# Nanobody swaps against a carboxypeptidase regulatory-like domain-containing protein

Target, from Methylococcaceae: MKRIHLAVIFSAIFVAYPAFAEQTSITPQTQGDVTFVSGGIGINELSQMRALQSDYNLSLLFSVSGTGEYLSDVKVVIKDSNNTICLETVANGPMLFIKLKPGRYSFQVENGGSTRTGKVTVAGNKLSKLSFSLPE

Starting nanobody binder, numbered sequentially: QVQLVESGGGLVQAGGSLRLSCAASGSLPGTLAMGWYRQAPGKQRELVAAILSNGRLEYADSVKGRFTISRDNAKNTVYLQMNSLKPGDTAVYYCNLLQLVDGEFVDYWGQGTQVTVSS

The two are predicted to dock like this:
């Protein structure tokens, strides 16, 4: 069997693309003194989260236990060292980027009745990272 | 590090079909998405199709209903089945893998495979 491998010299034809009217956009939000953004559902959101990451000092990532698939709509509560809530939100995508004053923080995250906790010390000039695996 | 090896490009007449393959190897934990982009001469690289780690599939509007992305997890390989090809699909097709490792986003790209659709 011969497969003919043609090195084809062919000019690109101008193709009018349909309008790209329905790309989603993510928007940073503020709750009190805390700025945050969530996303990562789809390629466009991943690109936007990547572009925004340097504005934040804390990154949370949510995934399904066992499979490693990324989770959306995880409920998140963050408390400072005085046990005062500084952020209470639902992460729209699997990533939640947060800007916090340096300090110690505790986290409670929930998906479908399952809860995980964590602690982190946030430094002002270094990205802190936490990952949570939850059942779906 | 991740390496991507593409195959399956070539010349086909309009209305025909091709199947592209992209095999990923190396350190794959933290993969967020794999997919295909294309670039025609004089144009920007554009997303064609992607499969995200959560199983979500995305397609450019111009290829919906004609192209299908799929993944063989055992082989860490994604496929792009391209049916009903049009001259406007002529481009270099690049496999992409987007990874998040230790809080950092990293792209990996294949070398590209030419797809040429003659009228």
């Amino acid at each position: 069997m011969k497969r003919i491998h043609l090195a084809v010299i062919f000019s690109a034809i101008f193709v009018a693309y349909p309008a790209f009217a329905e790309q989603t956009s993510i928007t940073p939000q503020t709750q009190g003194d805390v700025t945050f953004v969530s996303g990562g559902i789809g390629i466009n959101e991943l690109s936007q989260m990547r572009a925004l990451q340097s504005d934040y000092n804390l990154s949370l990532l949510f995934s399904v236990s066992g499979t490693g698939e990324y989770l959306s709509d995880v409920k998140v509560v963050i408390k400072d060292s005085n046990n005062t809530i500084c952020l209470e939100t639902v992460a729209n995508g699997p990533m939640l980027f947060i800007k916090l004053k340096p300090g110690r923080y505790s986290f409670q995250v929930e998906n479908g009745g399952s809860t995980r906790t964590g602690k982190v010390t946030v430094a002002g000039n270094k990205l802190s990272k936490l990952s949570f695996s939850l059942p779906e | 590090q991740v390496q991507l090896v593409e195959s399956g490009g070539g010349l086909v007449q309009a209305g025909g079909s091709l199947r592209l393959s992209c095999a990923a190897s190396g350190s794959l934990p933290g993969t967020l998405a794999m997919g295909w982009y294309r670039q025609a001469p004089g144009k920007q690289r554009e997303l064609v199709a992607a499969i995200l780690s959560n199983g979500r599939l995305e397609y450019a509007d111009s290829v919906k209903g004609r192209f299908t992305i799929s993944r063989d997890n055992a082989k860490n390989t994604v496929y792009l089945q391209m049916n009903s090809l049009k001259p406007g699909d002529t481009a270099v097709y690049y496999c992409n893998l987007l990874q998040l490792v230790d809080g950092e986003f990293v792209d990996y790209w294949g070398q590209g495979t030419q797809v040429t659709v003659s009228s």

Every structure and binding verdict here comes from computation, not experiment.

## The central helix and its flanks

The binder's Ala33 grazes the target's Ile43 and Leu46, Leu98 rests against Leu46, and Asp102's backbone hydrogen-bonds to Lys129. Are valine, asparagine and glutamate in their respective places expected to enhance or reduce affinity?

Expected to reduce it. Val33 meets Ile43, but Asn98 only brushes Arg50, Glu102 scarcely reaches Lys129, and the pose shifts. Losing leucine's nonpolar contact may contribute.

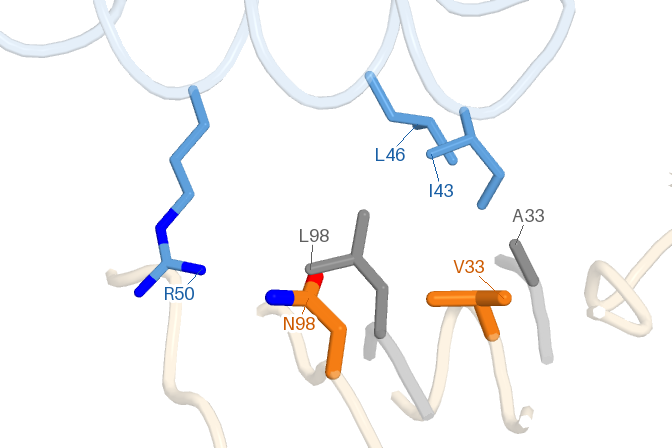
Val33 and Asn98 near the target's Ile43, Leu46 and Arg50, with old side chains gray, new ones orange and target residues blue. In every panel, a dashed line is a polar contact in that particular model; the text counts only contacts that most of the models share.

Leu52 covers the target's Gly42 and Ile43, while Leu100 touches its Leu61. Should I expect serine in place of Leu52 and glycine in place of Leu100 to boost binding?

No, expect a steep decline. No reliable pose emerges, perhaps because both swaps remove nonpolar surface.

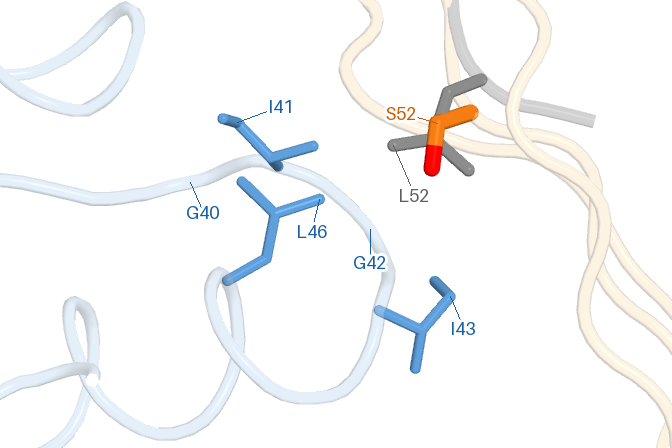
Serine replacing Leu52 beside the target's Gly42 and Ile43.

Ser53 touches the target's Tyr70, Phe105 nestles among its Arg50, Gln53, Met95 and Phe97, and Asp107 forms a salt bridge with Arg50. True or false: threonines at 53 and 105, with tyrosine at 107, weaken predicted binding.

True, greatly, and the pose becomes uncertain. Losing the ring or the charge pair could each explain it.

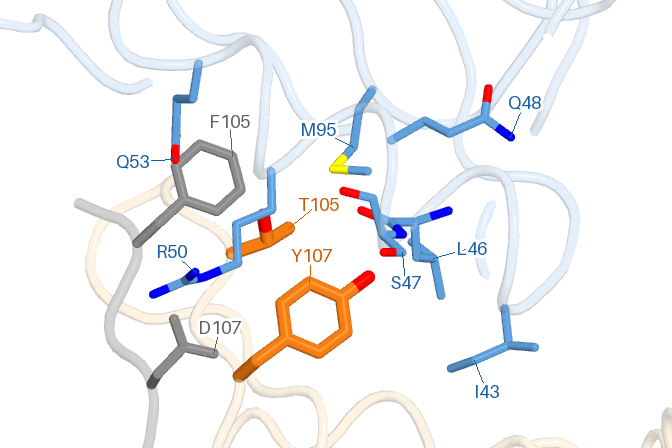
Thr105 and Tyr107 near the target's Arg50, Gln53 and Met95.

Arg56 lies against the target's Ile41. How does asparagine there rate, with tyrosine in place of the nestled Phe105: helps, hurts or neutral?

It hurts predicted binding badly, leaving no trustworthy pose. The pocket may lack room for a hydroxyl, though Asn56 could be responsible.

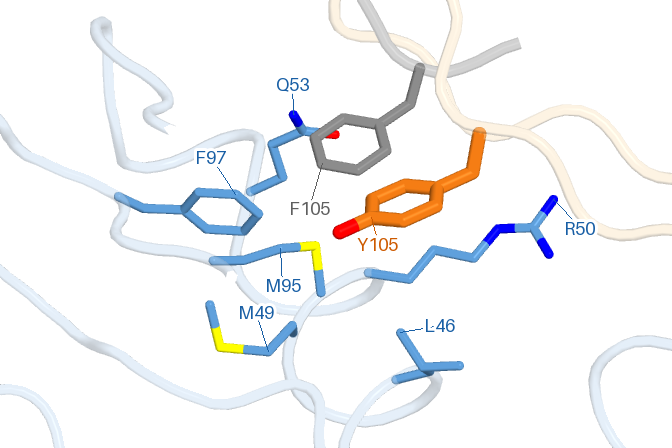
Tyrosine replacing Phe105 among the target's Arg50, Met95 and Phe97.

Consider glycine in place of Ala33 (near the target's Leu46), isoleucine in place of Leu52 (over Gly42 and Ile43) and glutamine in place of Phe105 (in the pocket). Is affinity expected to rise or fall?

Expected to fall sharply, without a dependable pose. A polar amide plausibly suits Met95 and Phe97 poorly, but this trial cannot isolate it.

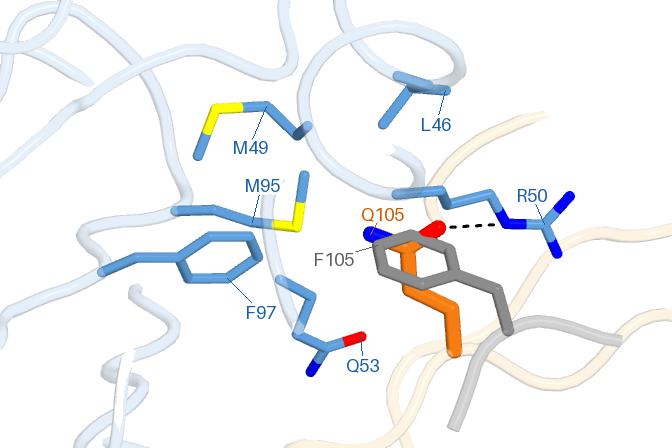
Glutamine replacing Phe105 near the target's Met95 and Phe97.

## Around the target's Tyr70 and Gly42

Should I expect lysine in place of Ser53, which touches the target's Tyr70, to boost binding?

No, expect a decline. Lysine still touches Tyr70, so the contacts leave the loss unexplained.

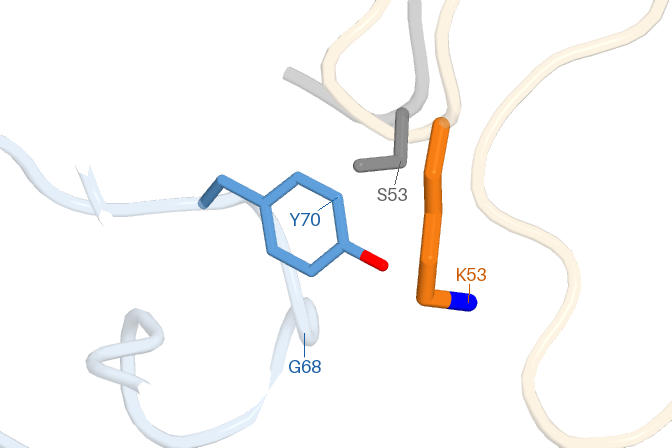
Lysine replacing Ser53 near the target's Gly68 and Tyr70.

Leu52 covers the target's Gly42 and Ile43, and Asn54 skims its Tyr70. True or false: alanine in place of Leu52 and glycine in place of Asn54 weaken predicted binding.

False, it strengthens, and this design becomes the incumbent, the best so far and the basis for further swaps. Ala52 keeps Gly42, while Gly54 has no steady partner. The binder's Thr31 gains a backbone hydrogen bond to Tyr70, and its Leu47 leaves Ile43. Smaller residues may let the CDR2 loop settle differently.

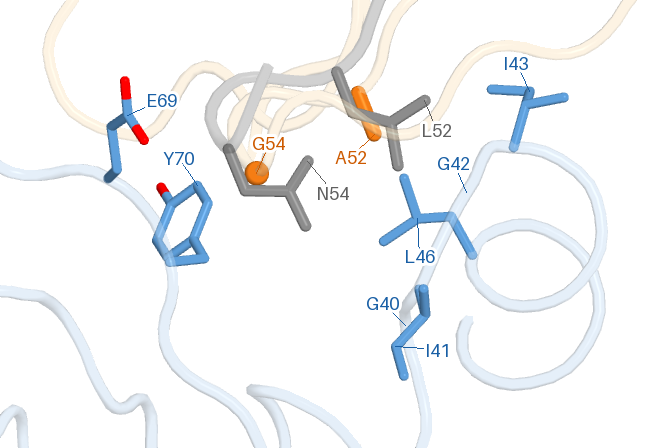
Ala52 and Gly54 near the target's Gly42, Ile43 and Tyr70.

How does serine in place of Thr31, whose backbone bonds to the target's Tyr70, rate alongside alanine in place of Asp107, partner to its Arg50?

The pair hurts predicted binding severely, and no convincing pose remains. Serine retains the backbone, making the missing salt bridge the likelier cause.

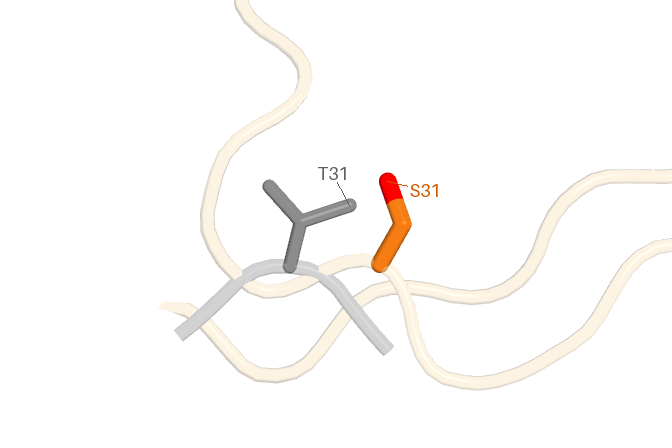
Serine replacing Thr31, with no target residue close enough to draw.

## The Met95 pocket and the Ile43 patch

Leu100 now grazes the target's Met95, Gly103's backbone bonds to its Gln53, and Phe105 fills the pocket. Are proline, isoleucine and tyrosine in their respective places expected to enhance or reduce affinity?

Expected to reduce it greatly, with the pose unresolved. Proline and isoleucine restrict backbone shape and may distort CDR3, while Tyr105 is again suspect.

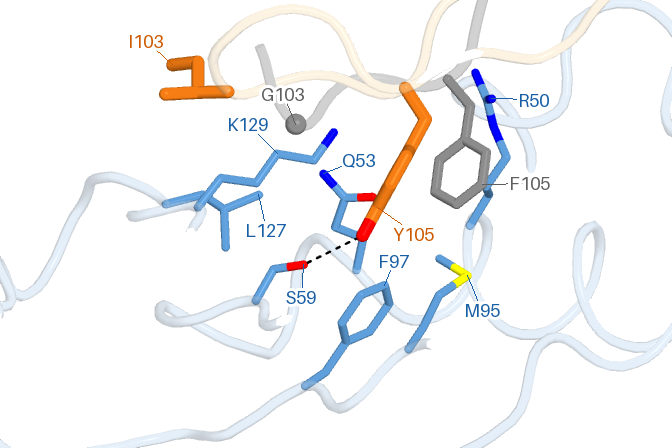
Tyr105 and Ile103 near the target's Gln53, Met95 and Phe97.

Ala52 touches the target's Gly42, Arg56 its Ile41 and Gly42, and Leu98 its Leu46. Should I expect leucine, serine and glycine in their respective places to boost binding?

No, expect a large drop and no credible pose. The starting design accommodated Leu52, so stripping contacts at 56 and 98 may matter more.

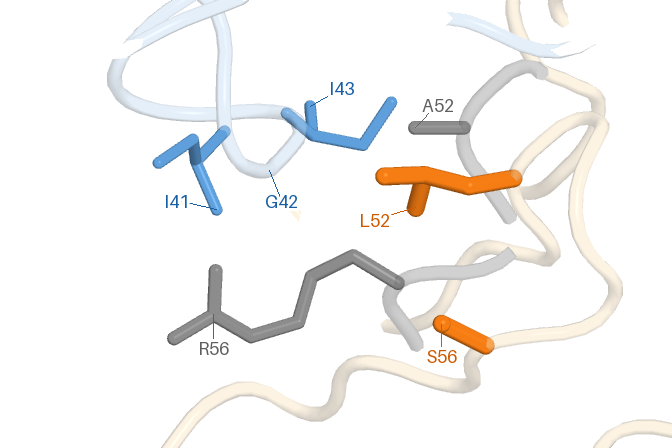
Leu52 and Ser56 near the target's Ile41, Gly42 and Ile43.

True or false: serine in place of Ala50, which rests against the target's Ile43, weakens predicted binding.

False, it strengthens, giving a new incumbent. Ser50 keeps the Ile43 contact. The binder's Asp102 trades its backbone bond to Lys129 for a salt bridge, while Thr31's bond to Tyr70 and Ala52's contact with Gly42 disappear. The benefit may be indirect, since the hydroxyl shows no target partner.

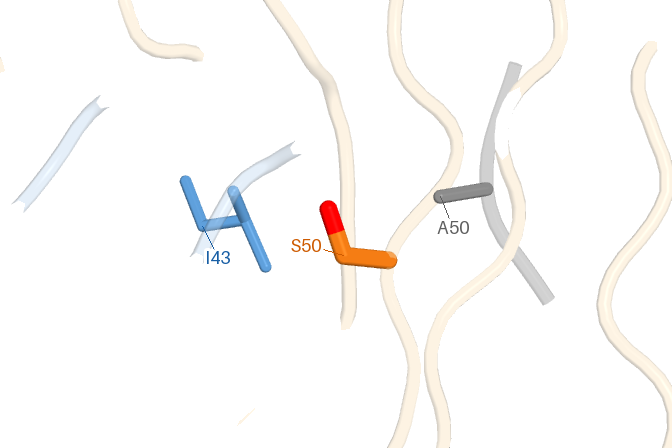
Serine replacing Ala50 beside the target's Ile43.

Gly30 skims the target's Tyr70, Gly103's backbone bonds to its Gln53, and Phe105 occupies the pocket. How do alanine, serine and leucine in their respective places rate?

They hurt predicted binding badly, and the pose is unreliable. Leucine may fill the pocket poorly, or the loops may need their flexible glycines.

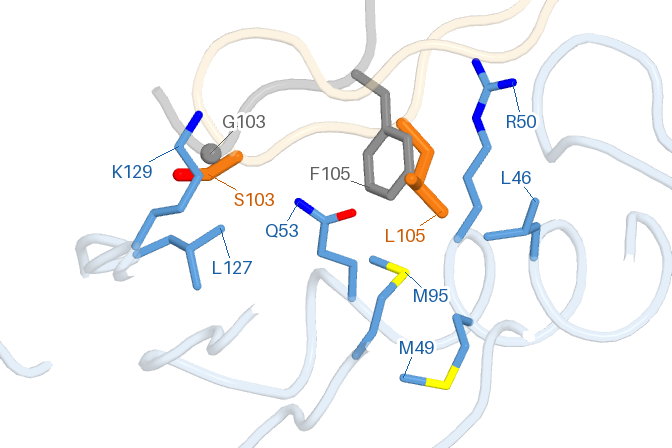
Leu105 and Ser103 near the target's Arg50, Gln53 and Met95.

Arg56 contacts the target's Ile41 and Gly42, Leu100 brushes its Leu61 and Met95, and Asp102 pairs with its Lys129. Are valine, tyrosine and glycine in their respective places expected to enhance or reduce affinity?

Expected to enhance it, and the incumbent takes all three. Val56 keeps arginine's contacts, while Gly102 gives up the salt bridge. Tyr100 lies against Gln53 and Met95 and hydrogen-bonds to Gln53 and Ser59. The binder's Ser53 gains bonds to Glu69 and Tyr70's backbone, and Ala52 regains Gly42. Tyrosine's ring and hydroxyl plausibly suit this partly polar surface, though credit stays shared.

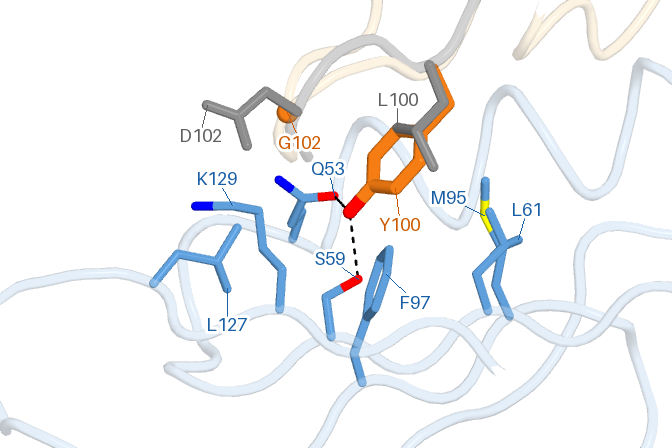
Tyr100 and Gly102 near the target's Gln53, Ser59, Met95 and Lys129.

## Across the target's helix and strands

Leu32 spans the target's Leu46, Tyr70 and Met95, and Leu98 also touches Leu46. Should I expect glycine in place of Leu32 and phenylalanine in place of Leu98 to boost binding?

No, expect a steep decline. Phe98 reaches Ile43, Leu46, Ser47 and Arg50, but Gly32 only skims Leu46 and Tyr70, and contacts rearrange elsewhere. Added bulk along the helix apparently cannot replace the bridging leucine, and may itself disturb the fit.

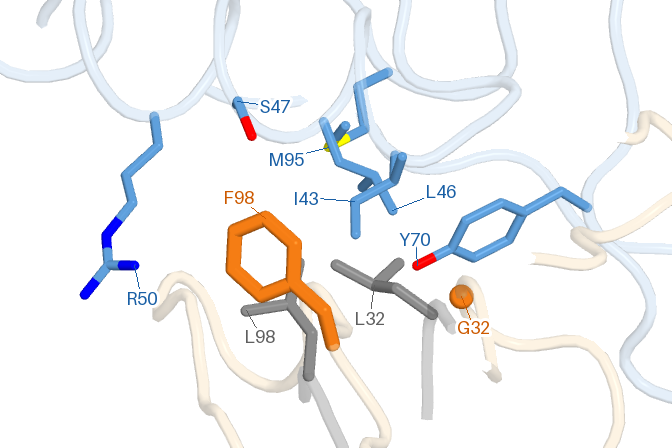
Phe98 and Gly32 near the target's Leu46, Arg50 and Tyr70.

Ser50 touches the target's Ile43, Tyr100 bonds to its Gln53 and Ser59, and Glu104 has no steady partner. True or false: alanine, leucine and aspartate in their respective places weaken predicted binding.

True, substantially. Ala50 keeps Ile43 and Asp104 gains a salt bridge with Lys129, but Leu100, against Leu61 and Met95, cannot make tyrosine's hydrogen bonds. Undoing earlier swaps probably outweighs the new charge pair.

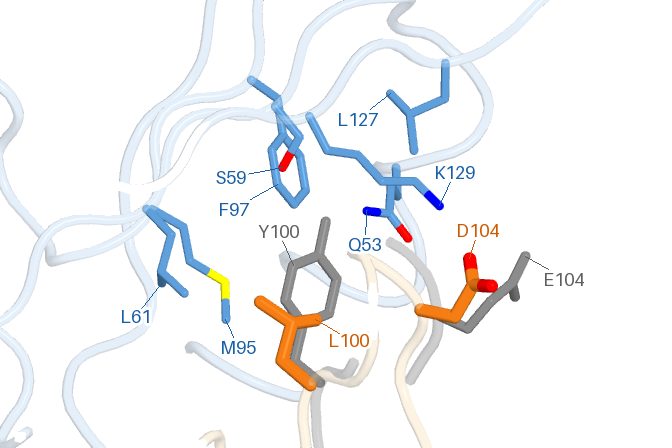
Leu100 and Asp104 near the target's Leu61, Met95 and Lys129.

How does asparagine in place of Ala52, which sits against the target's Gly42, rate?

It hurts predicted binding greatly. Asn52 only grazes Ile41 and Gly42. Although the binder's Glu58 gains a bond to Ile43's backbone, its Ser53 and Gly54 lose theirs to the Glu69–Tyr70 stretch. An unpartnered amide may displace CDR2.

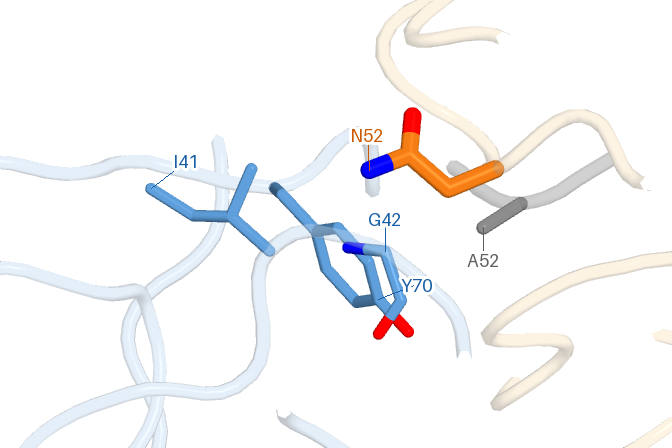
Asparagine replacing Ala52 near the target's Ile41, Gly42 and Tyr70.

Phe105 contacts the target's Met49, Arg50, Gln53, Met95 and Phe97, and its backbone bonds to Arg50. Is leucine in its place expected to enhance or reduce affinity?

Expected to reduce it drastically, leaving no dependable pose. This lone swap suggests that nonpolar character is insufficient and the pocket needs phenylalanine's broad, flat shape.

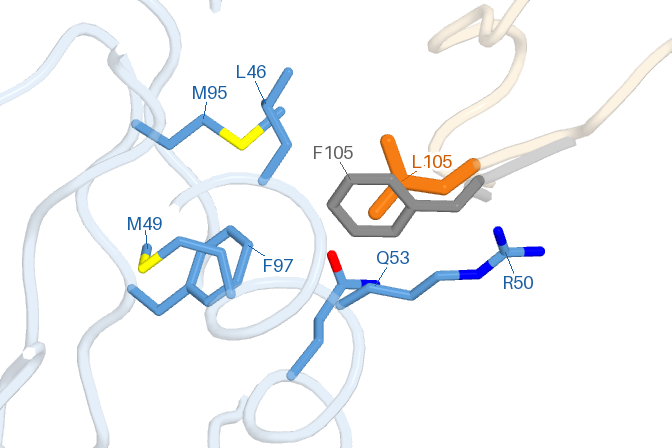
Leucine replacing Phe105, laid onto the earlier design's pose, near the target's Met49, Met95 and Phe97.

Should I expect histidine in place of Asp107, the salt-bridge partner of the target's Arg50, to boost binding?

No, expect a large decline. His107 hydrogen-bonds to Arg50, but the binder's Phe105 loses its backbone bond there and Leu32 leaves Met95. Negative charge probably holds the arginine better than a neutral partner does.

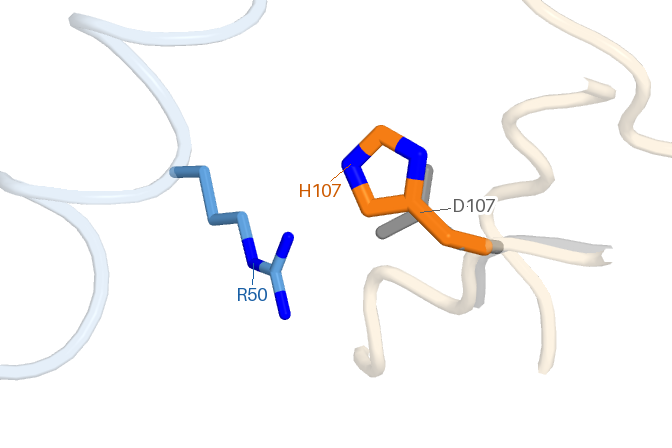
Histidine replacing Asp107 beside the target's Arg50.

## The whole interface

The last incumbent is the overall best: QVQLVESGGGLVQAGGSLRLSCAASGSLPGTLAMGWYRQAPGKQRELVASIASGGVLEYADSVKGRFTISRDNAKNTVYLQMNSLKPGDTAVYYCNLLQYVGGEFVDYWGQGTQVTVSS

It carries Ser50, Ala52, Gly54, Val56, Tyr100 and Gly102, and is predicted to bind far better than the start, with a confidently modelled interface.

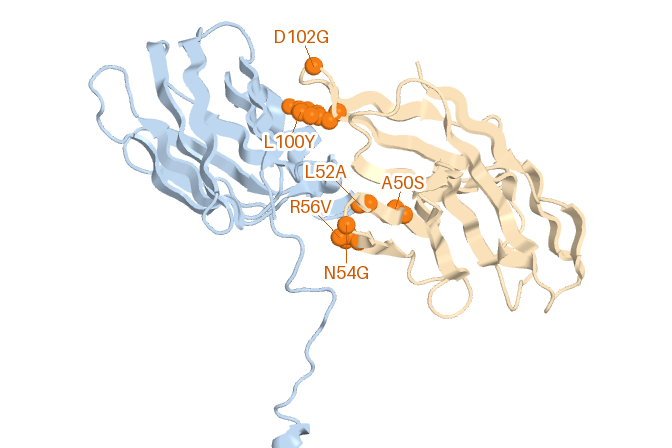
The final complex, target pale blue and binder pale orange, with side chains that differ from the start as orange spheres.

The predictions favor phenylalanine at binder position 105, in the pocket between the target's helix and strands, and aspartate at 107, opposite Arg50. Single swaps support both. With less direct evidence, they favor leucines at 32 and 98 against the target's Leu46, tyrosine at 100 bonding to Gln53 and Ser59, and glycine at 103.

In CDR2 they favor compact residues: Ser50, Ala52 and Val56 along the target's Ile41–Ile43, and Ser53 and Gly54 bonding to its Glu69–Tyr70 stretch. They disfavor asparagine at 52, lysine at 53, shrinking Phe105, neutralizing Asp107, and giving up these contacts for a salt bridge to the target's Lys129, which appears dispensable.